The starting design was a 126-residue nanobody directed at a thioesterase domain-containing protein from Pleosporales. Numbering runs sequentially along each chain and follows no antibody scheme.

Target: MSGSLHGGAVALLFDICTSTAINAVNREGFWDTGHVSRNLNCTYMRPAPEGAKVFVESWVVHLGKRMGLTAGVMKLDSLDGKVCYSCEHGKASVGSSSL

Starting design: QVQLVESGGGLVQAGGSLRLSCAVSGRTSSIFAIGWFRQAPGKEREFVATILWKYNVYLYADSVKGRFTISRDTAKNMVFLQMNSLKIEDTALYYCAVIDNPYSYYPFIPGNYNYWGQGTQVTVSS

Folding the sequences together gives this model.
């Protein structure tokens, strides 16, 4: 298997990282019993060169009762670097949300 | 089969800096990730930062982003954690950890790390 950061690995990392962003802000009775993807839209603005440092940032855009939106970017070389990939990730809560 | 030795911990005033080191030895050819976790007394082990070694991807917990920098020396199989702008909340035992299992892709979960160092204490005082 190649060790290069290919498009499939990008999508997997965004899925993991943006989903994890929900877990950082959930609470008892609110998005704490699991969530599933409704869509994952990746934009490949430019390829990361082989061996380049890639920094992932992710955040929650909005969480409603059942539906939420998360987003992420991958930046080259530093946390202030040029964006090479971005995503929007639509999520749904699996369980009941009280808020 | 993989051994990890942390160093660089100590006592530092809030706002100060420390640099942690982790030397990785043994069977290193299949390493997927090397990262840092921390554990304060009475709390669960918490993700800090990791490098996905194969992909050269850098991941940080939100609580340390912008303050901590993870870095690598691939030739020496070493990983470093530069900790700046330290807060009292950063006081913890800091562990270096490795994923060498290609089937474990969730680097935020301590249970997915196969090998752990003994930890190095970081204490931040006011």
């Amino acid at each position: 298997m190649s060790g290069s950061l290919h498009g499939g690995a990008v999508a997997l990392l965004f899925d993991i990282c943006t989903s994890t962003a929900i877990n950082a802000v959930n609470r008892e009775g609110f998005w704490d019993t699991g969530h599933v993807s409704r869509n994952l839209n990746c934009t490949y603005m430019r390829p990361a060169p082989e061996g380049a440092k890639v920094f992932v940032e992710s955040w929650v855009v909005h969480l409603g009762k059942r539906m939420g939106l998360t987003a992420g970017v991958m930046k080259l070389d530093s946390l202030d670097g040029k964006v090479c990939y971005s995503c929007e990730h639509g999520k749904a809560s699996v369980g009941s949300s009280s808020l | 089969q993989v051994q990890l030795v942390e160093s660089g911990g100590g006592l530092v005033q809030a706002g100060g800096s420390l640099r942690l080191s982790c030397a990785v030895s043994g069977r290193t050819s299949s390493i997927f990730a090397i990262g840092w976790f921390r554990q304060a007394p009475g709390k669960e082990r918490e993700f800090v930062a990791t490098i996905l070694w194969k992909y050269n991807v850098y991941l940080y917990a939100d609580s340390v982003k912008g303050r901590f920098t993870i870095s690598r020396d691939t030739a020496k199989n070493m990983v470093f954690l530069q900790m700046n702008s330290l807060k009292i909340e950063d006081t913890a035992l800091y562990y270096c950890a490795v994923i060498d299992n290609p089937y474990s892709y969730y680097p935020f979960i301590p249970g997915n790390y196969n090998y752990w160092g003994q930890g190095t204490q970081v204490t931040v005082s006011s």

The nanobody sat on the target mainly through CDR2. Binder residues N56 and Y58 made backbone hydrogen bonds with a target strand at V54 and V56, while the binder's K54 and Y55 lay against the target's N-terminal loop. The binder's L52 and V57 reached L13 on a target helix, and Y106 and F108 of CDR3 covered that helix around I16. Framework residues Y60 and K65 touched the target's F55 and L79, respectively. Every structure and every shift in binding described here was computed, not measured.

The first round paired Y55W with Y58G. Against the baseline, the two changes were predicted to leave a far poorer binder, with no dependable pose. In CDR2, Y55 had rested on the target's G3, S4, L5 and A9, and Y58 on its K53 and F55. Glycine removes a side chain and loosens the backbone, a plausible liability in a paired strand, but this round could not separate it from the tryptophan.

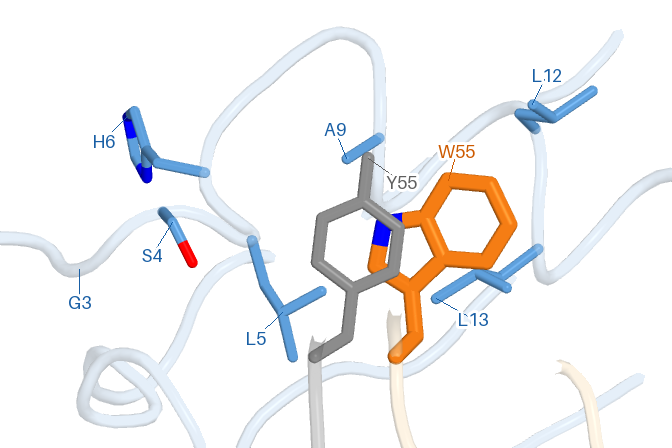
Y55W near the target's G3, S4, L5 and A9, with the old side chain gray, the new one orange and target residues blue. Only one of the repeated predictions is pictured each time, with dashes for its possible hydrogen bonds; the text counts only contacts that most of the models share.

Next came Y55V and N56V, which severely undermined the modelled interaction and left the nanobody's placement uncertain. N56 had hydrogen-bonded to the backbone of the target's G51 and A52, something a valine side chain cannot do. Valine at 55 also offered the target's N-terminal loop much less surface than tyrosine had.

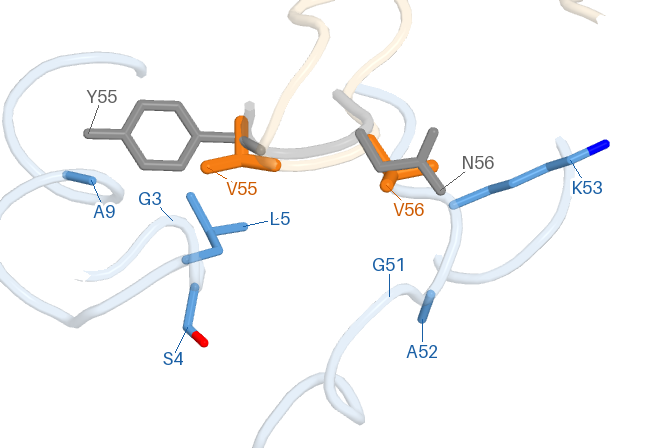
Y55V and N56V laid onto the earlier pose, near the target's G3 to L5 and G51 to K53.

The third round put Y105S and F108W into CDR3. Predicted affinity fell far below the baseline, and no clear binding mode emerged. Y105 had only grazed the target's I16, whereas F108 had been seated against I16, C17 and T20. Tryptophan may have been too bulky for that seat, though the loss of the ring at 105 could also have mattered.

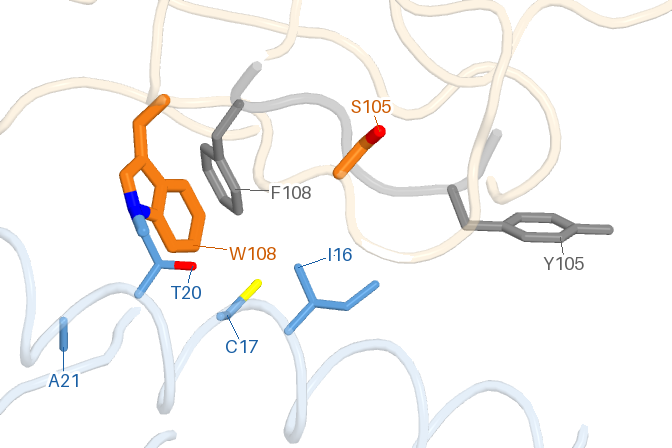
F108W and Y105S, with the target's I16, C17, T20 and A21.

Bearing K54N and F108I, the nanobody was expected to bind much less strongly, and it could not be placed reliably. Asparagine shortened the side chain that had touched the target's G3. Isoleucine kept position 108 hydrophobic but replaced a flat ring with a branched group, perhaps a poor match for the target helix.

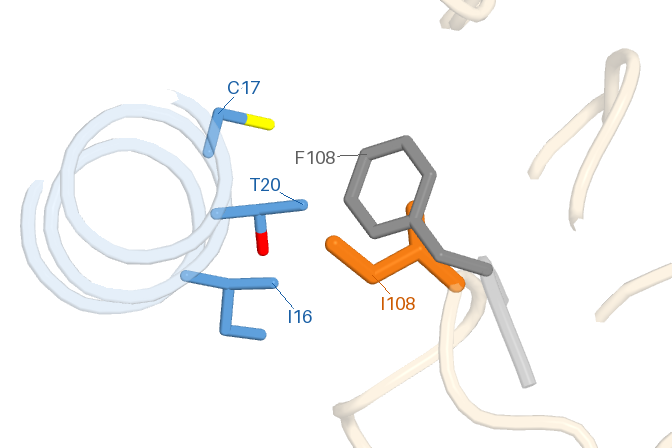
F108I beside the target's I16, C17 and T20.

Introduced into the baseline, Y55H and V57Y produced a large loss in predicted binding, with no trustworthy complex to inspect. The binder's V57 had been tucked among the target's L5, L13 and V54, a nonpolar niche that probably lacked room for a ring. Histidine also made position 55 smaller and more polar.

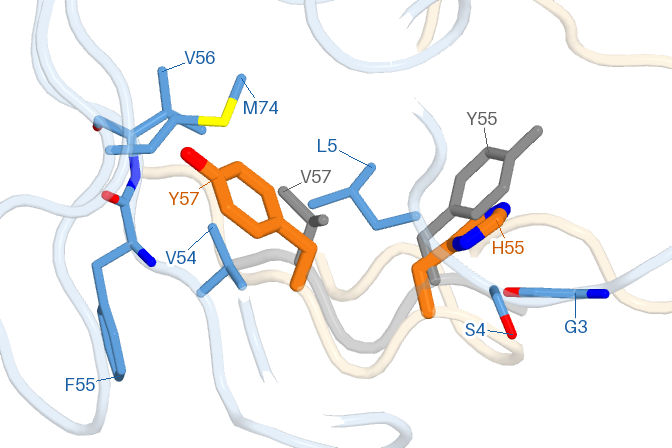
Y55H and V57Y laid onto the earlier pose, near the target's G3 to L5, V54 to V56 and M74.

Checked in silico, Y58H with Y105W looked like a major downgrade, and the pose was unresolved. Histidine kept a ring at 58 but offered less hydrophobic surface to the target's K53 and F55. Tryptophan added bulk where Y105 had just brushed the target's I16. Either could have been responsible.

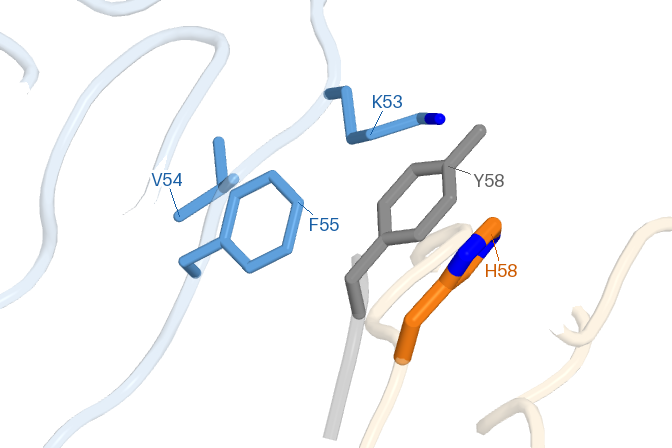
Y58H with the target's K53, V54 and F55.

The seventh round combined L59D and Y106V, which were predicted to leave a much poorer binder than the baseline, without a settled position on the target. The binder's L59 had leaned on the target's V56, and its Y106 on I16. Putting a carboxylate against a hydrocarbon side chain is usually costly, and the shorter valine may not have reached the helix.

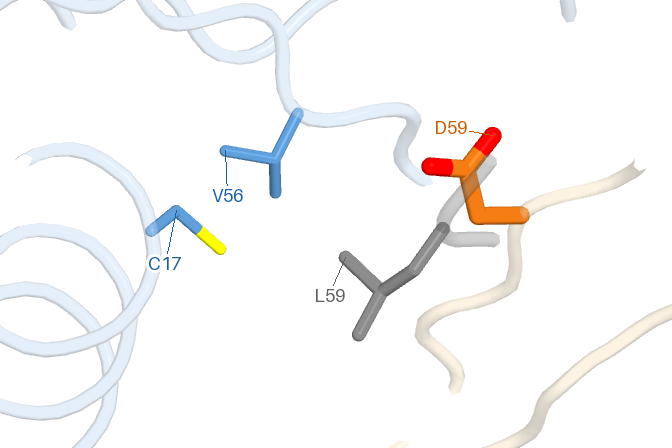
L59D beside the target's C17 and V56.

With Y58I and F108L, the computed interaction was badly undermined, and no convincing arrangement remained. Both changes traded an aromatic ring for an aliphatic group, one over the target's K53 and F55 and the other over its I16, C17 and T20. Hydrophobicity alone was apparently insufficient at one or both sites.

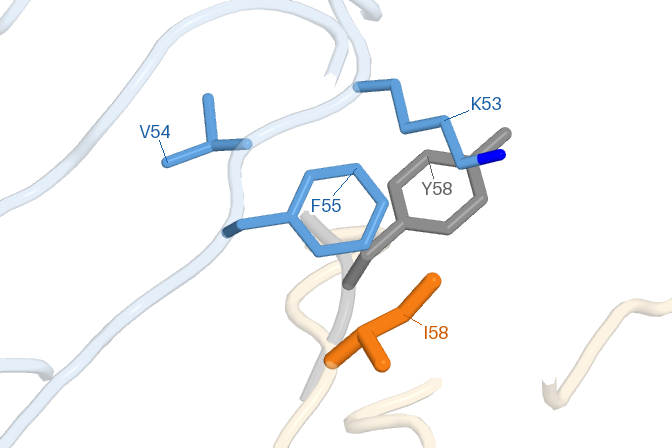
Y58I against the target's K53, V54 and F55.

A variant carrying Y58V and Y106R followed, and its predicted affinity dropped steeply relative to the baseline. Its orientation was in doubt as well. Valine suits a strand but could hardly cover the target's K53 and F55 as tyrosine had, while arginine brought a charge to the position that had faced the target's nonpolar I16.

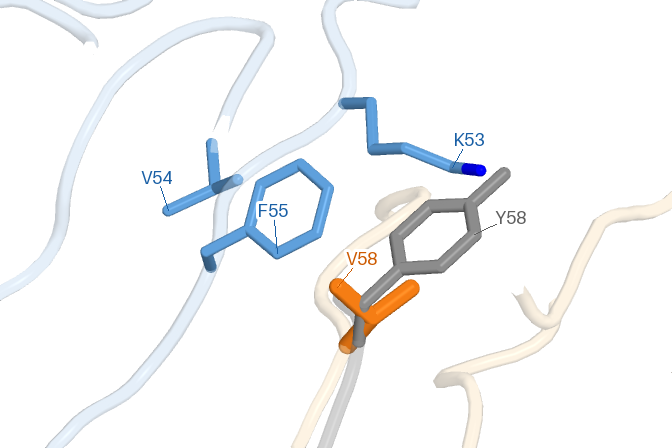
Y58V alongside the target's K53, V54 and F55.

Bearing N56T and Y58A, the nanobody was predicted to bind less strongly than the baseline. The pose shifted, and neither new residue held a steady contact, so their strand pairing and the hydrogen bonds to the target's G51 and A52 were gone. The binder's V57 lost the target's L5 and V54, its L52 moved from L13 to I16, and F32 of CDR1 picked up L12 and I16. The new helix contacts evidently did not make up for the lost strand.

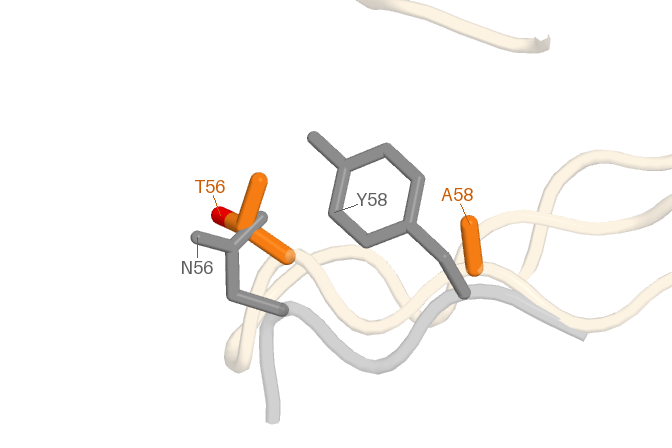
N56T and Y58A, with the old binder laid onto the new pose and no target residue close enough to draw.

Introduced together, Y55H and N56D produced a heavy loss in modelled binding and no credible pose. Aspartate has nearly the shape of asparagine but lacks its amide hydrogen-bond donor, which may have been needed by the target backbone at G51 and A52. Histidine at 55, facing the target's L5 and A9, remained a suspect too.

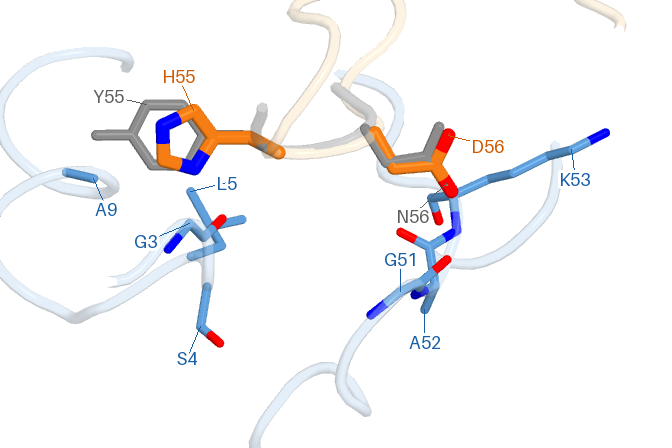
Y55H and N56D laid onto the earlier pose, near the target's G3 to L5, A9 and G51 to K53.

The twelfth round checked Y106L and F108Y in silico. The pair looked like a severe downgrade and gave no well-defined complex. Leucine removed the ring that had met the target's I16, and tyrosine added a hydroxyl to the ring against I16, C17 and T20. Such a large response to conservative changes suggested a tight fit there, without showing which change was at fault.

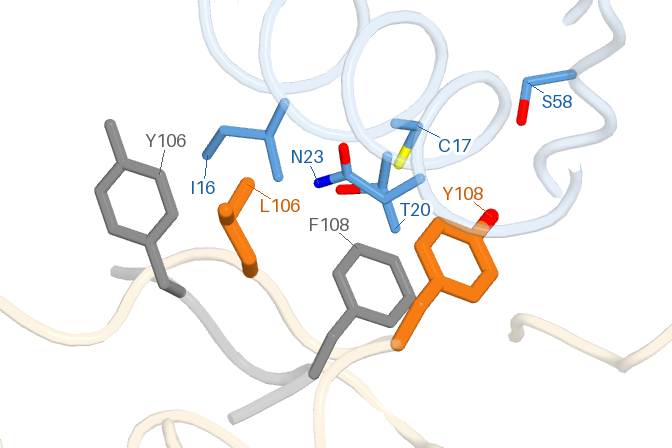
F108Y and Y106L, with the target's I16, C17, T20, N23 and S58.

Against the baseline, K54Y and G111D were predicted to leave a better binder. K54 had touched only the target's G3, but Y54 spread over M1, S2 and G3 and formed a backbone hydrogen bond with G3. The broad ring may have helped settle the target's N-terminus against CDR2. Position 111 in CDR3 made no lasting contact before or after, although an indirect effect could not be excluded. Both changes entered the baseline.

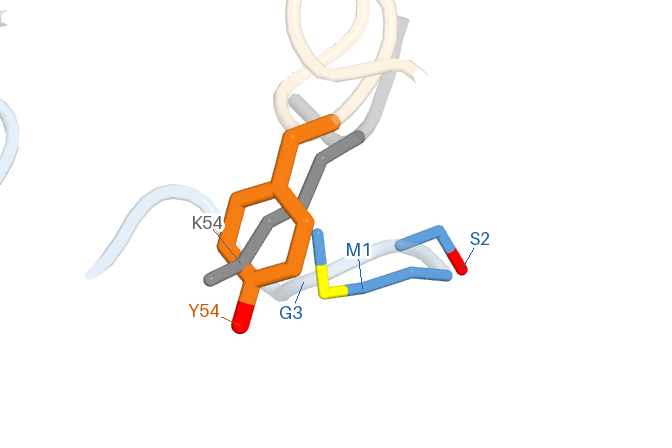
K54Y beside the target's M1, S2 and G3.

Adding Y105L and Y113W reinforced the predicted interaction. In this baseline, Y105 had rested on the target's L12, and leucine reached both L12 and I16, plausibly fitting better between those aliphatic side chains. Position 113, also in CDR3, stayed clear of the target, and the binder's Y60 lost a contact with the target's L79. The contact gain was modest and might not explain the whole result. Both changes were carried forward.

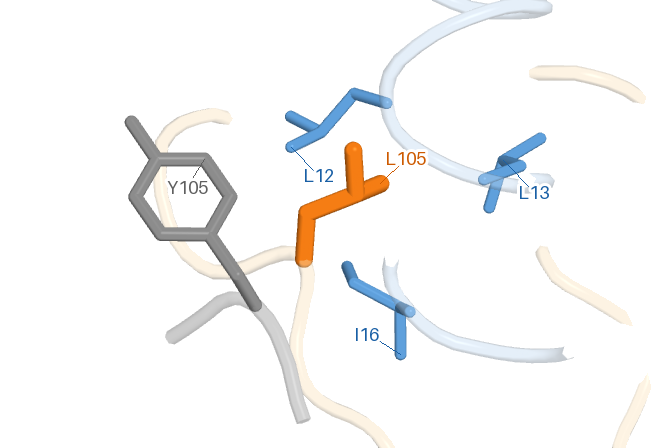
Y105L with the target's L12, L13 and I16.

The next variant carried V57W and L105P, and its computed affinity fell far short of the baseline, with no secure pose. Like tyrosine before it, tryptophan probably overfilled the space that the binder's V57 occupied among the target's L5, L13 and V54. Proline also removed the leucine facing the target's L12 and I16 and could have distorted CDR3.

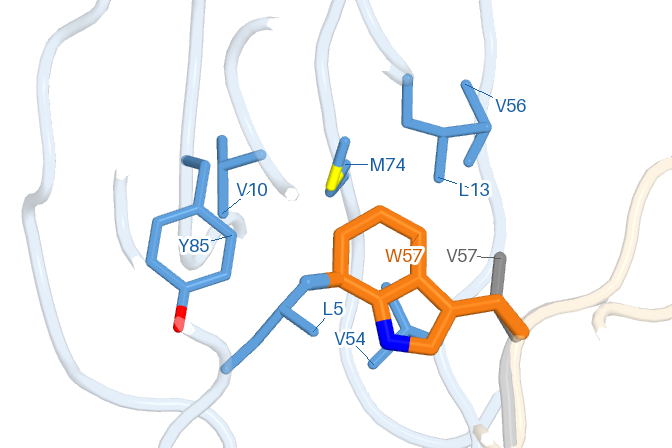
V57W among the target's L5, V10, L13, V54, V56, M74 and Y85.

Bearing Y55W and S104P, the nanobody was predicted to bind more strongly. Y55 had been lying on the target's S4, L5 and A9. W55 kept L5 and A9, extended to L13 and hydrogen-bonded to the S4 backbone, as suits a large nonpolar ring with an NH donor. Position 104 had no steady contact in either form, though proline may have stiffened CDR3. The pair joined the baseline. In hindsight, Y58G was the likelier culprit in the first round, although the surrounding sequence had changed since.

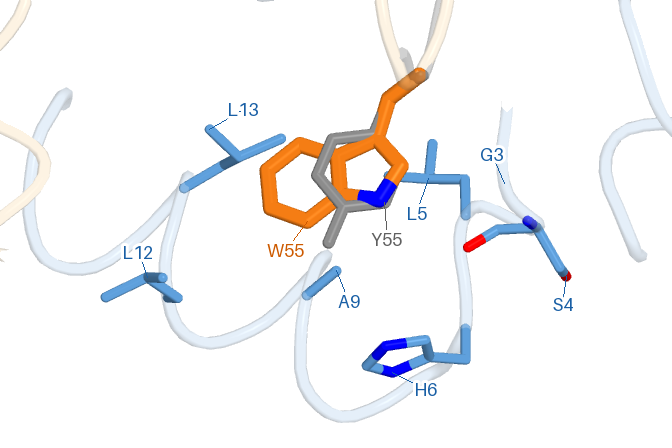
Y55W near the target's G3 to H6, A9, L12 and L13.

Introduced into that baseline, I31F and L105I produced a loss in predicted binding. Position 31 in CDR1 stayed off the target. L105 had by now been only skimming the target's L12, L13 and I16, and isoleucine skimmed I16 alone. The binder's W55 also lost its hydrogen bond to the target's S4, a knock-on effect that the local contacts did not explain. Neither change was kept.

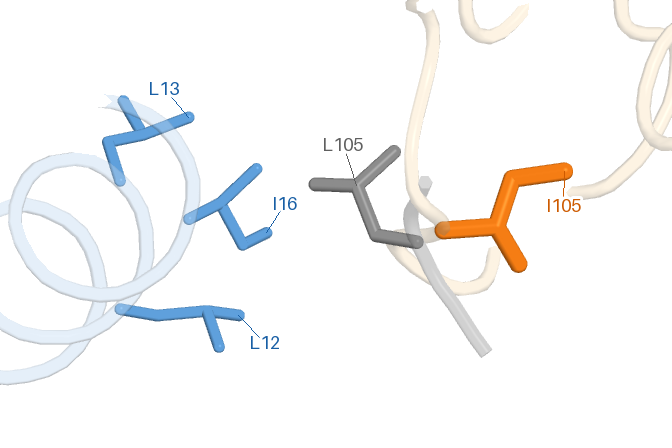
L105I beside the target's L12, L13 and I16.

The best design overall therefore carried K54Y, Y55W, S104P, Y105L, G111D and Y113W. It was predicted to bind far better than the start, with a confidently modelled interface. Its K65 now formed a salt bridge with the target's E57, and its Y106 was no longer among the main contacts.

Final design: QVQLVESGGGLVQAGGSLRLSCAVSGRTSSIFAIGWFRQAPGKEREFVATILWYWNVYLYADSVKGRFTISRDTAKNMVFLQMNSLKIEDTALYYCAVIDNPYPLYPFIPDNWNYWGQGTQVTVSS

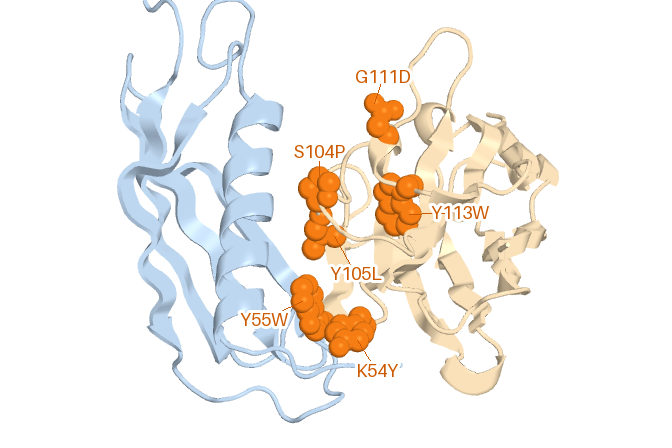
The final complex, with the target pale blue, the binder pale orange and side chains that differ from the start as orange spheres.

For this target, the predictions favored a CDR2 that paired with the strand at V54 and V56 while covering the N-terminal loop and nearby helix. On the binder, that meant tyrosine at 54 over the target's M1 to G3, and tryptophan at 55 between its S4 and L13. It also meant asparagine at 56 for the target backbone at G51 and A52, a compact valine at 57, and tyrosine at 58 across the target's K53 and F55. The binder's L52, L59 and Y60 supplied further packing, and its K65 complemented the target's E57. In CDR3, the favored residues were phenylalanine at 108 against the target's I16, C17 and T20 and, more tentatively, leucine at 105.

The predictions disfavored variants with rings at binder position 57, smaller residues at 55 or 58, a charge at 59, or any tested replacement of N56, Y106 or F108. Every change came with a partner, so these preferences are inferences about individual positions, strongest where several different replacements fared poorly, as at 56, 58 and 108.